A tryptophan on a strand of a bacterial dUTP diphosphatase lies near one end of the site addressed here by a two-helix, 64-residue minibinder. The structures and binding effects described are computed predictions, however plausible, and none has been measured.

Target sequence: MSIARFTHVSQAQYAEAMAGREGFLPIAEIPMPKRATTGSAGYDFVSPLEVTIPAGETALIPTGIRAEMEQGWVLLLFPRSSFGFKYSLRLANTVGVIDSDYAFAKNEGHIMVKLRNPLSEPVTIGKGERFCQGVFLPYGTAEEDEVTAGRVGGFGSTDR

Starting binder: SAERRRRRRRWRKAFEGFEKLLEDFIKGVKENAEKMGPELAKEIIEEYEALLEAAKKAAKIMLS

Predicted structure:
């Protein structure tokens, strides 16, 4: 029994995200993230377009993918490379965290990956290349979330 | 209960897979350290080793 499902975002959302870009895969041709083997935890996302990231710079790659998942699970995103020098690519702002509510956000939960190139030379991610991997992990909530998360002005115990 | 035991098995699989994936990534960075530059490689390894350690601690708590 699966805890999650990948789907494409709408054509409208994809077109908006790809505004100003050229040469990207049509939405219908983007493969769903897949594990390499039944024993792997990582789901590989492909880049819908060729992206060259200049030395020391970042690039944003819209994936065309959204993830629906059971409550109690998160999808963590981190860089993936099957080639040596691409191991240096990093998520610009930390490990991406996709929760179950994101799929219903205004942008449809469109997964977008921002990568930084820390090398002194350009790195190119090819069209259709697997570049990012996602791992589903369970999470728990404390029984007293509102109480333990409370602060002056926060959500804790506020519904006295 | 059977549902609780099944859920715990799913959680165990998820953590085991994540830990293996992090271990494989660290190994790949070590194998490519010269090409990346030793300082950058060291930085990345330290980050991912910290993440792996955190994942192991979380698994121990959640599966105990």
């Amino acid at each position: 029994m699966s805890i999650a499902r990948f789907t494409h975002v709408s054509q409208a959302q994809y077109a908006e995200a790809m505004a100003g870009r050229e040469g990207f895969l049509p939405i219908a041709e983007i493969p769903m993230p897949k594990r390499a083997t039944t024993g792997s935890a990582g789901y590989d996302f492909v880049s819908p377009l060729e992206v060259t990231i200049p030395a020391g710079e970042t690039a944003l790659i819209p994936t065309g993918i959204r993830a629906e998942m059971e409550q109690g699970w998160v999808l963590l995103l981190f860089p993936r490379s099957s080639f040596g020098f691409k191991y240096s690519l990093r998520l610009a702002n930390t490990v991406g965290v996709i929760d179950s509510d994101y799929a219903f956000a205004k942008n449809e939960g469109h997964i977008m990956v921002k990568l930084r190139n820390p090398l002194s030379e350009p790195v190119t991610i090819g069209k259709g290349e697997r570049f990012c991997q996602g791992v589903f992990l369970p999470y728990g909530t404390a029984e007293e979330d509102e109480v333990t998360a409370g602060r002056v002005g926060g959500f804790g115990s506020t519904d006295r | 209960s059977a549902e609780r035991r099944r859920r715990r098995r799913r959680w165990r699989k998820a953590f085991e897979g994540f830990e293996k994936l992090l271990e494989d990534f660290i190994k790949g960075v070590k194998e490519n350290a010269e090409k990346m530059g030793p300082e950058l490689a060291k930085e990345i390894i330290e980050e991912y080793e910290a993440l792996l350690e955190a994942a192991k601690k979380a698994a121990k708590i959640m599966l105990s």

Binder helix 1 runs from the target's Trp73 across a hydrophobic strand surface that includes Phe78, Val135 and Leu137. Helix 2 meets the target's Arg90 and Pro118. Each trial makes replacements in the baseline, the best binder so far.

## Trial 1: positions 32, 36 and 43

Replacing asparagine 32 with serine, methionine 36 with valine and glutamate 43 with tyrosine lowers predicted affinity. On helix 1, Ser32 loses the target's Gly84, while Val36 only grazes Ser88, where methionine reached both Tyr87 and Ser88. Tyr43 on helix 2 rests against target Arg90, apparently without compensating for the shortened side chains.

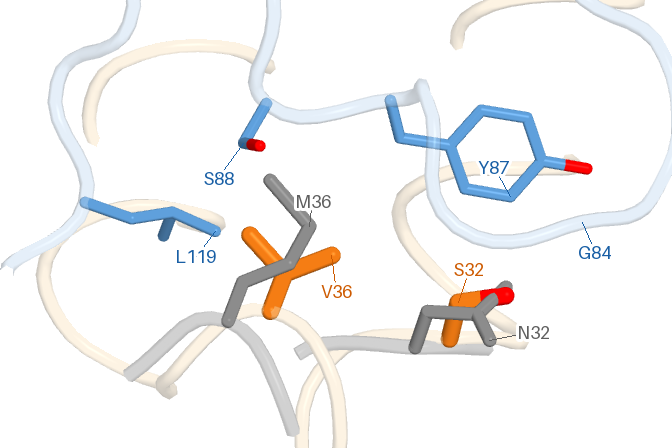
Methionine 36 to valine and asparagine 32 to serine near target Gly84, Tyr87 and Ser88, with old side chains gray, new ones orange and target residues blue. Dashes in these pictures mark polar contacts in a single prediction; the text follows the consensus of the predictions, so the two can differ.

## Trial 2: positions 11, 32 and 43

Tryptophan 11 to glutamine, asparagine 32 to glutamine and glutamate 43 to tryptophan give a poorer predicted binder. The variant cannot be placed reliably. Removing the helix 1 indole that covers target Trp73 and Pro138 is a plausible cause, though it is not tested alone.

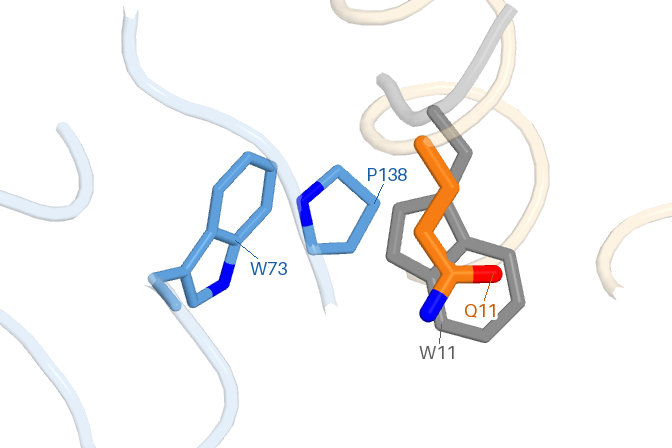
Tryptophan 11 to glutamine beside target Trp73 and Pro138.

## Trial 3: position 14

Alanine 14 to lysine is expected to reduce affinity greatly. The helix 1 alanine lies against target Trp73, and with lysine no dependable binding arrangement emerges. A long, charged side chain probably fits badly in this close, nonpolar space.

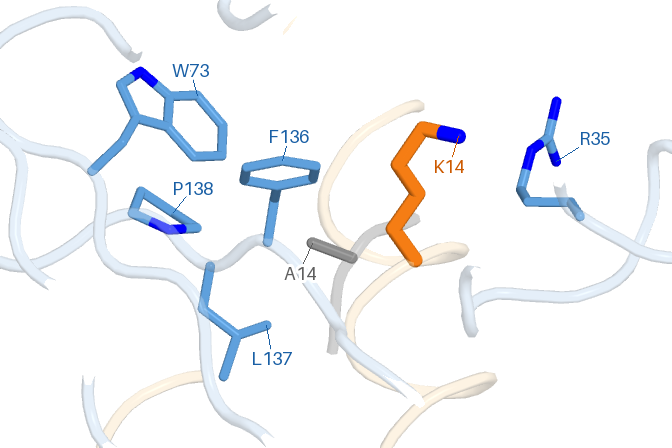
Alanine 14 to lysine among target Trp73, Leu137 and Pro138.

## Trial 4: positions 15, 40 and 62

With phenylalanine 15 to glutamate, leucine 40 to methionine and methionine 62 to isoleucine, predicted binding is sharply reduced. The binder's placement becomes uncertain. Originally Phe15 covers target Leu137 and Pro138, while on helix 2 Leu40 meets Pro118 and Met62 meets Pro138 and Tyr139. Putting a carboxylate on a hydrophobic patch seems the likeliest penalty, but the three effects are inseparable.

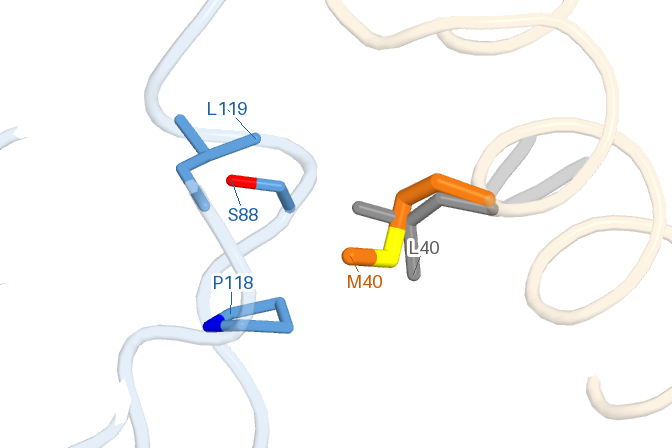
Leucine 40 to methionine near target Ser88, Pro118 and Leu119, with the variant overlaid on the baseline pose.

## Trial 5: position 47

The modelled interface deteriorates on changing glutamate 47 to tyrosine. The helix 2 glutamate forms a salt bridge with target Arg90, whereas tyrosine finds no lasting partner, suggesting that the charge pairing is useful.

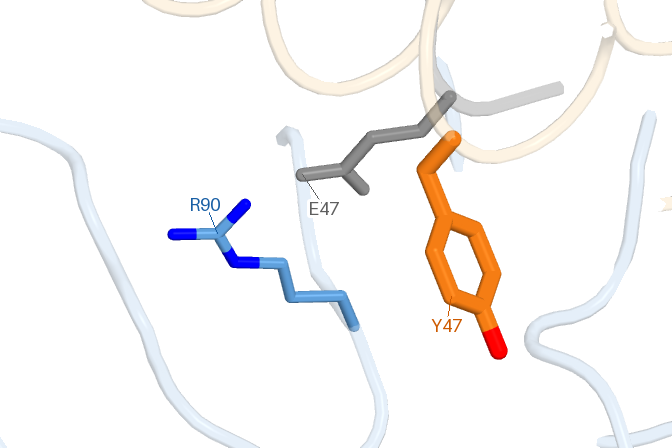
Glutamate 47 to tyrosine beside target Arg90.

## Trial 6: position 25

Phenylalanine 25 to leucine raises predicted affinity. The ring, midway along helix 1, only brushes target Pro79 and Tyr87, whereas leucine settles against Phe78 and Ser81. The smaller, branched side chain seems to fit this surface better, and it enters the baseline.

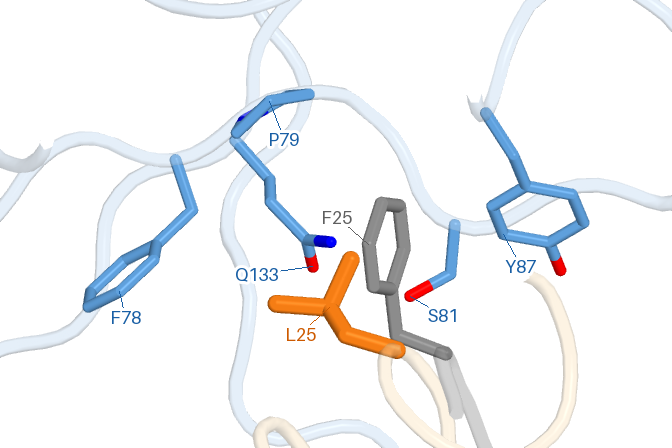
Phenylalanine 25 to leucine among target Phe78, Pro79, Ser81 and Tyr87.

## Trial 7: positions 10, 17 and 47

Predicted affinity is lower after arginine 10 to lysine, glycine 17 to glutamate and glutamate 47 to leucine. Lys10 keeps target Ile3 and Trp73 but loses the salt bridge to Glu70, and Leu47 trades the Arg90 bridge for contact with Thr94. Glu17 pairs with target Arg35, although binder Lys13 now brings a like charge near that arginine. The new pairing apparently cannot offset these costs.

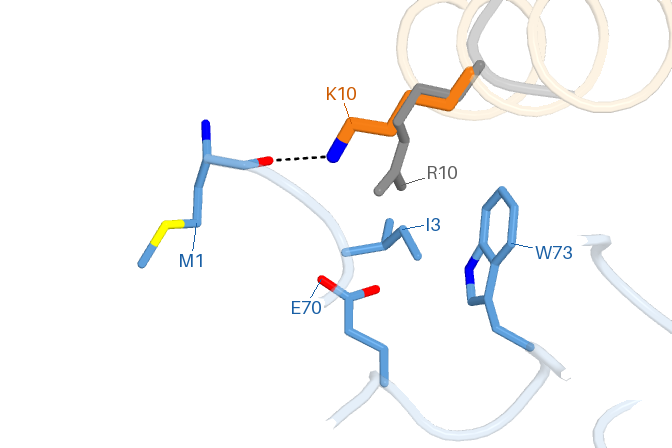
Arginine 10 to lysine near target Ile3, Glu70 and Trp73.

## Trial 8: positions 14, 32 and 47

Alanine 14 to phenylalanine, asparagine 32 to aspartate and glutamate 47 to tyrosine make a far poorer predicted binder. No trustworthy pose is found. Tyr47 is already unfavorable alone, and a bulky ring at position 14 may add crowding against target Trp73.

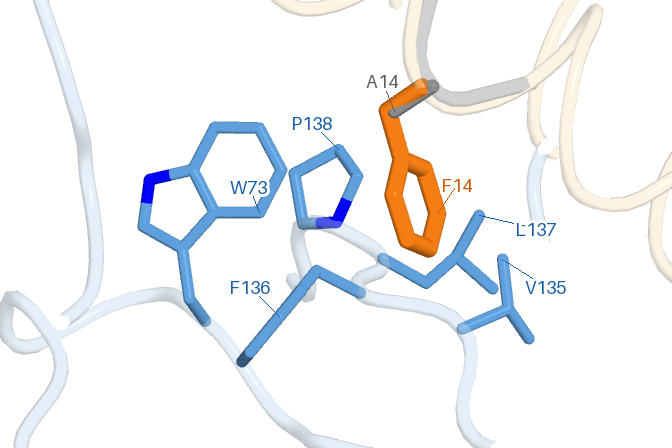
Alanine 14 to phenylalanine near target Trp73, Leu137 and Pro138, with the variant superposed on the baseline pose.

## Trial 9: position 29

Valine 29 to serine reduces predicted binding. A light helix 1 contact with target Tyr87 disappears, as does the distant one between binder Arg10 and target Ile3. These small losses explain little, though the more polar serine may also support the helical fold less well.

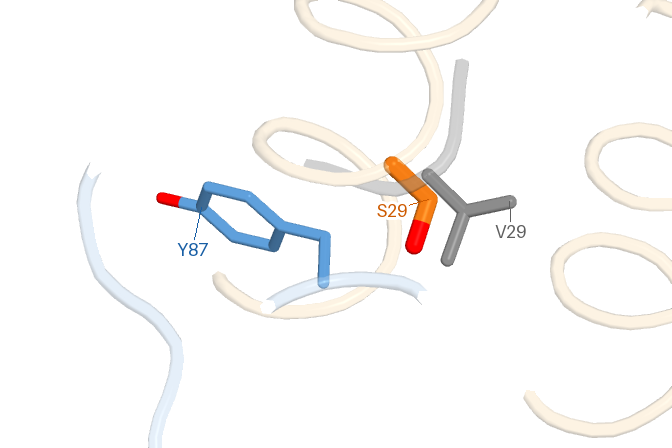
Valine 29 to serine beside target Tyr87.

## Trial 10: position 21

On changing leucine 21 to alanine, the modelled interface deteriorates. Leucine spans target Phe78, Gln133 and Val135, but alanine reaches only Phe78. Binder Leu22, Tyr48 and Leu51 also lose Phe78, despite small gains elsewhere, so bulk here appears to organize the surrounding packing.

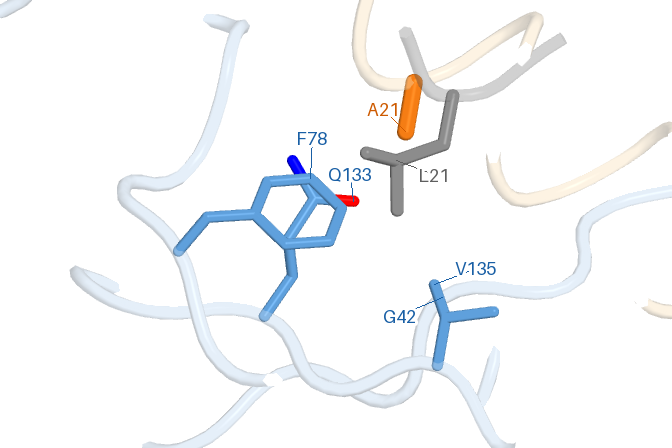
Leucine 21 to alanine facing target Phe78, Gln133 and Val135.

## Trial 11: positions 14, 31 and 40

Alanine 14 to leucine, glutamate 31 to tyrosine and leucine 40 to alanine are together expected to reduce affinity. Leu14 still meets target Trp73 and Tyr31 skims Gly84, but Ala40 gives up Pro118. The binder shifts, gaining hydrogen bonds to target Ser88 while its Arg10 loses Ile3 and Glu70 and its Phe15 loses Leu137. Extra bulk at position 14 could be displacing this end of helix 1.

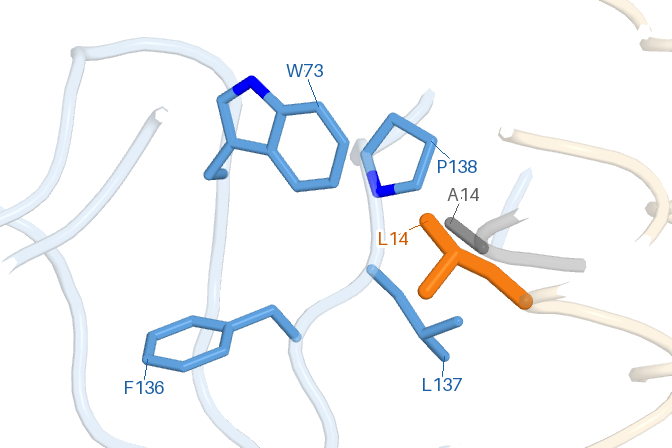
Alanine 14 to leucine near target Trp73, Leu137 and Pro138.

## Trial 12: positions 29, 35 and 45

Predicted binding is essentially unchanged by valine 29 to threonine, lysine 35 to tyrosine and isoleucine 45 to valine. Thr29 keeps valine's faint contact with target Tyr87, and position 45 stays off the interface. Tyr35 extends lysine's contact with target Phe85 to Gly84 and Leu119 and hydrogen-bonds to Glu121. These additions bring no evident net benefit, and the baseline stands.

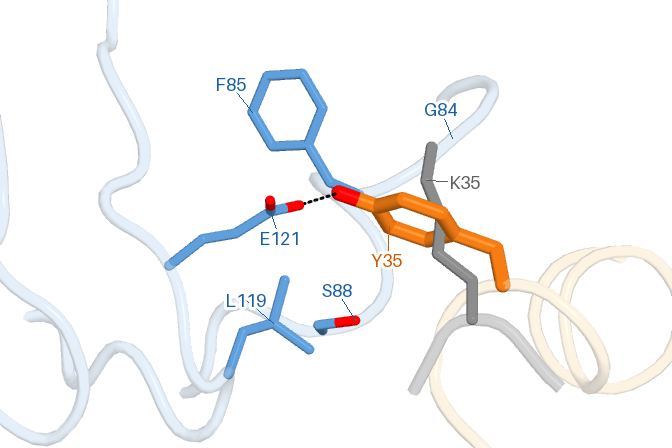
Lysine 35 to tyrosine among target Gly84, Phe85, Leu119 and Glu121.

## Trial 13: positions 21, 35 and 36

The modelled interface improves with leucine 21 to phenylalanine, lysine 35 to valine and methionine 36 to leucine. Phe21 retains target Phe78, Gln133 and Val135 and also reaches Gly42. At the end of helix 1, Val35 adds target Gly84 to Phe85, and Leu36 adds Phe85 and Tyr87 to Ser88. Broader nonpolar coverage probably accounts for the gain, and all three are carried forward.

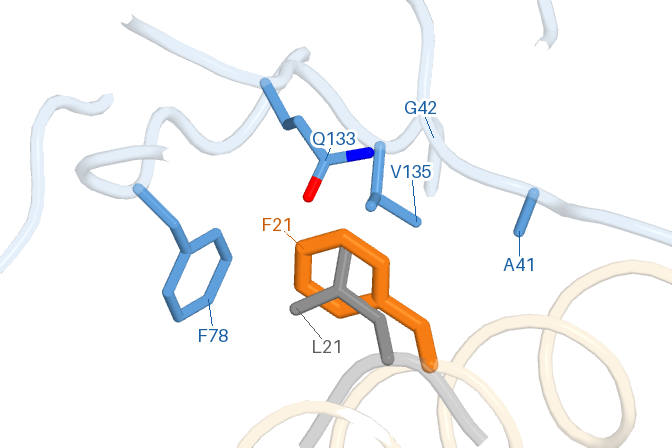
Leucine 21 to phenylalanine among target Gly42, Phe78, Gln133 and Val135.

## Trial 14: positions 22, 34 and 58

Leucine 22 to methionine, glutamate 34 to proline and alanine 58 to glutamine yield a better predicted binder. Met22 keeps target Phe78, Pro34 stays clear of the target, and Gln58 on helix 2 just reaches Gly140. Binder Ala14 gains target Pro138, while Val35, Leu36 and Leu40 each shed some contact. The contacts offer no clear explanation, but all three replacements join the baseline.

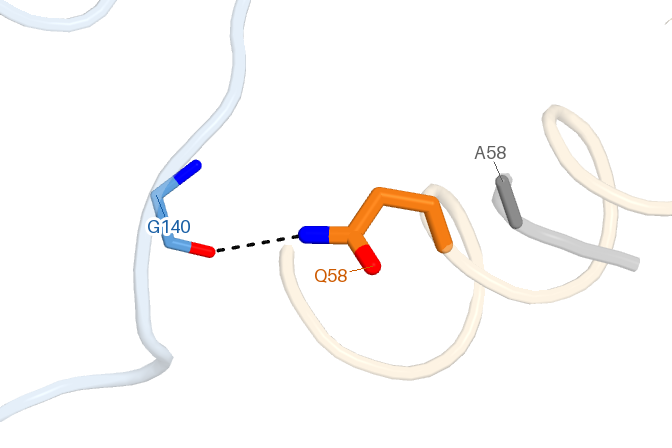
Alanine 58 to glutamine beside target Gly140.

## Trial 15: positions 13, 47 and 57

After lysine 13 to proline, glutamate 47 to asparagine and lysine 57 to alanine, predicted affinity is lower. Neutral Asn47 loses the salt bridge to target Arg90 and merely grazes Thr94. Positions 13 and 57 make no persistent target contact, although proline may disturb helix 1.

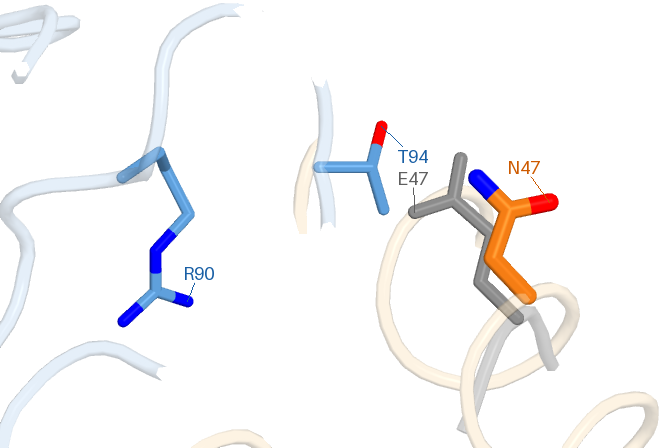
Glutamate 47 to asparagine near target Arg90 and Thr94.

## Trial 16: positions 11, 22 and 25

Tryptophan 11 to tyrosine, methionine 22 to leucine and leucine 25 to phenylalanine reduce predicted binding. Tyr11 preserves contact with target Trp73 and Pro138, but Leu22 loosens from Phe78, and Phe25 exchanges Phe78 for Pro79. The pose moves, and binder Ala14 loses target Pro138. Weaker coverage of Phe78 is a plausible cause, consistent with trial 6.

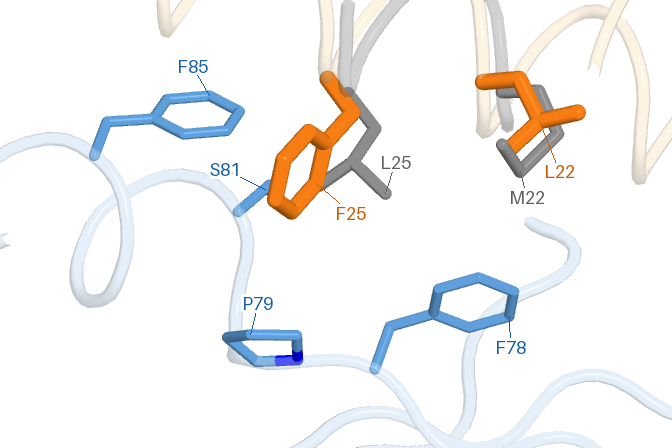
Leucine 25 to phenylalanine and methionine 22 to leucine near target Phe78, Pro79 and Ser81.

## The resulting design

The best design is that of trial 14, with a confidently modelled interface and much higher predicted affinity than the start. It carries Phe21, Met22, Leu25, Pro34, Val35, Leu36 and Gln58.

Final binder: SAERRRRRRRWRKAFEGFEKFMEDLIKGVKENAPVLGPELAKEIIEEYEALLEAAKKQAKIMLS

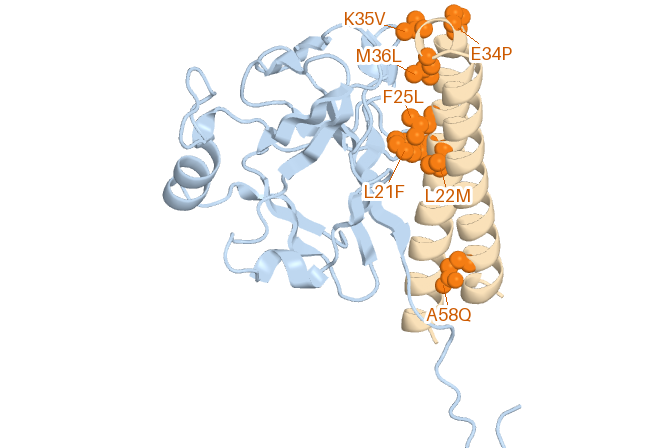
The final complex, with the target pale blue, the binder pale orange and side chains that differ from the start as orange spheres.

The predictions favor a continuous hydrophobic face over the target's strands. Binder Phe18, Phe21, Met22, Leu25, Tyr48 and Leu51 surround target Phe78, with substantial bulk preferred at position 21 and leucine preferred to phenylalanine at 25. Around target Trp73, Leu137 and Pro138, they favor a small alanine at binder position 14, flanked by aromatics at 11 and 15, although those two were only varied alongside other replacements.

At the margins, the favored designs keep nonpolar binder residues at 29, 35, 36, 40 and 62, and salt bridges from binder Arg10 to target Glu70 and from binder Glu47 to target Arg90. The predictions argue against charge on the hydrophobic face, large side chains at 14, shrinking position 21 and removing the acid at 47.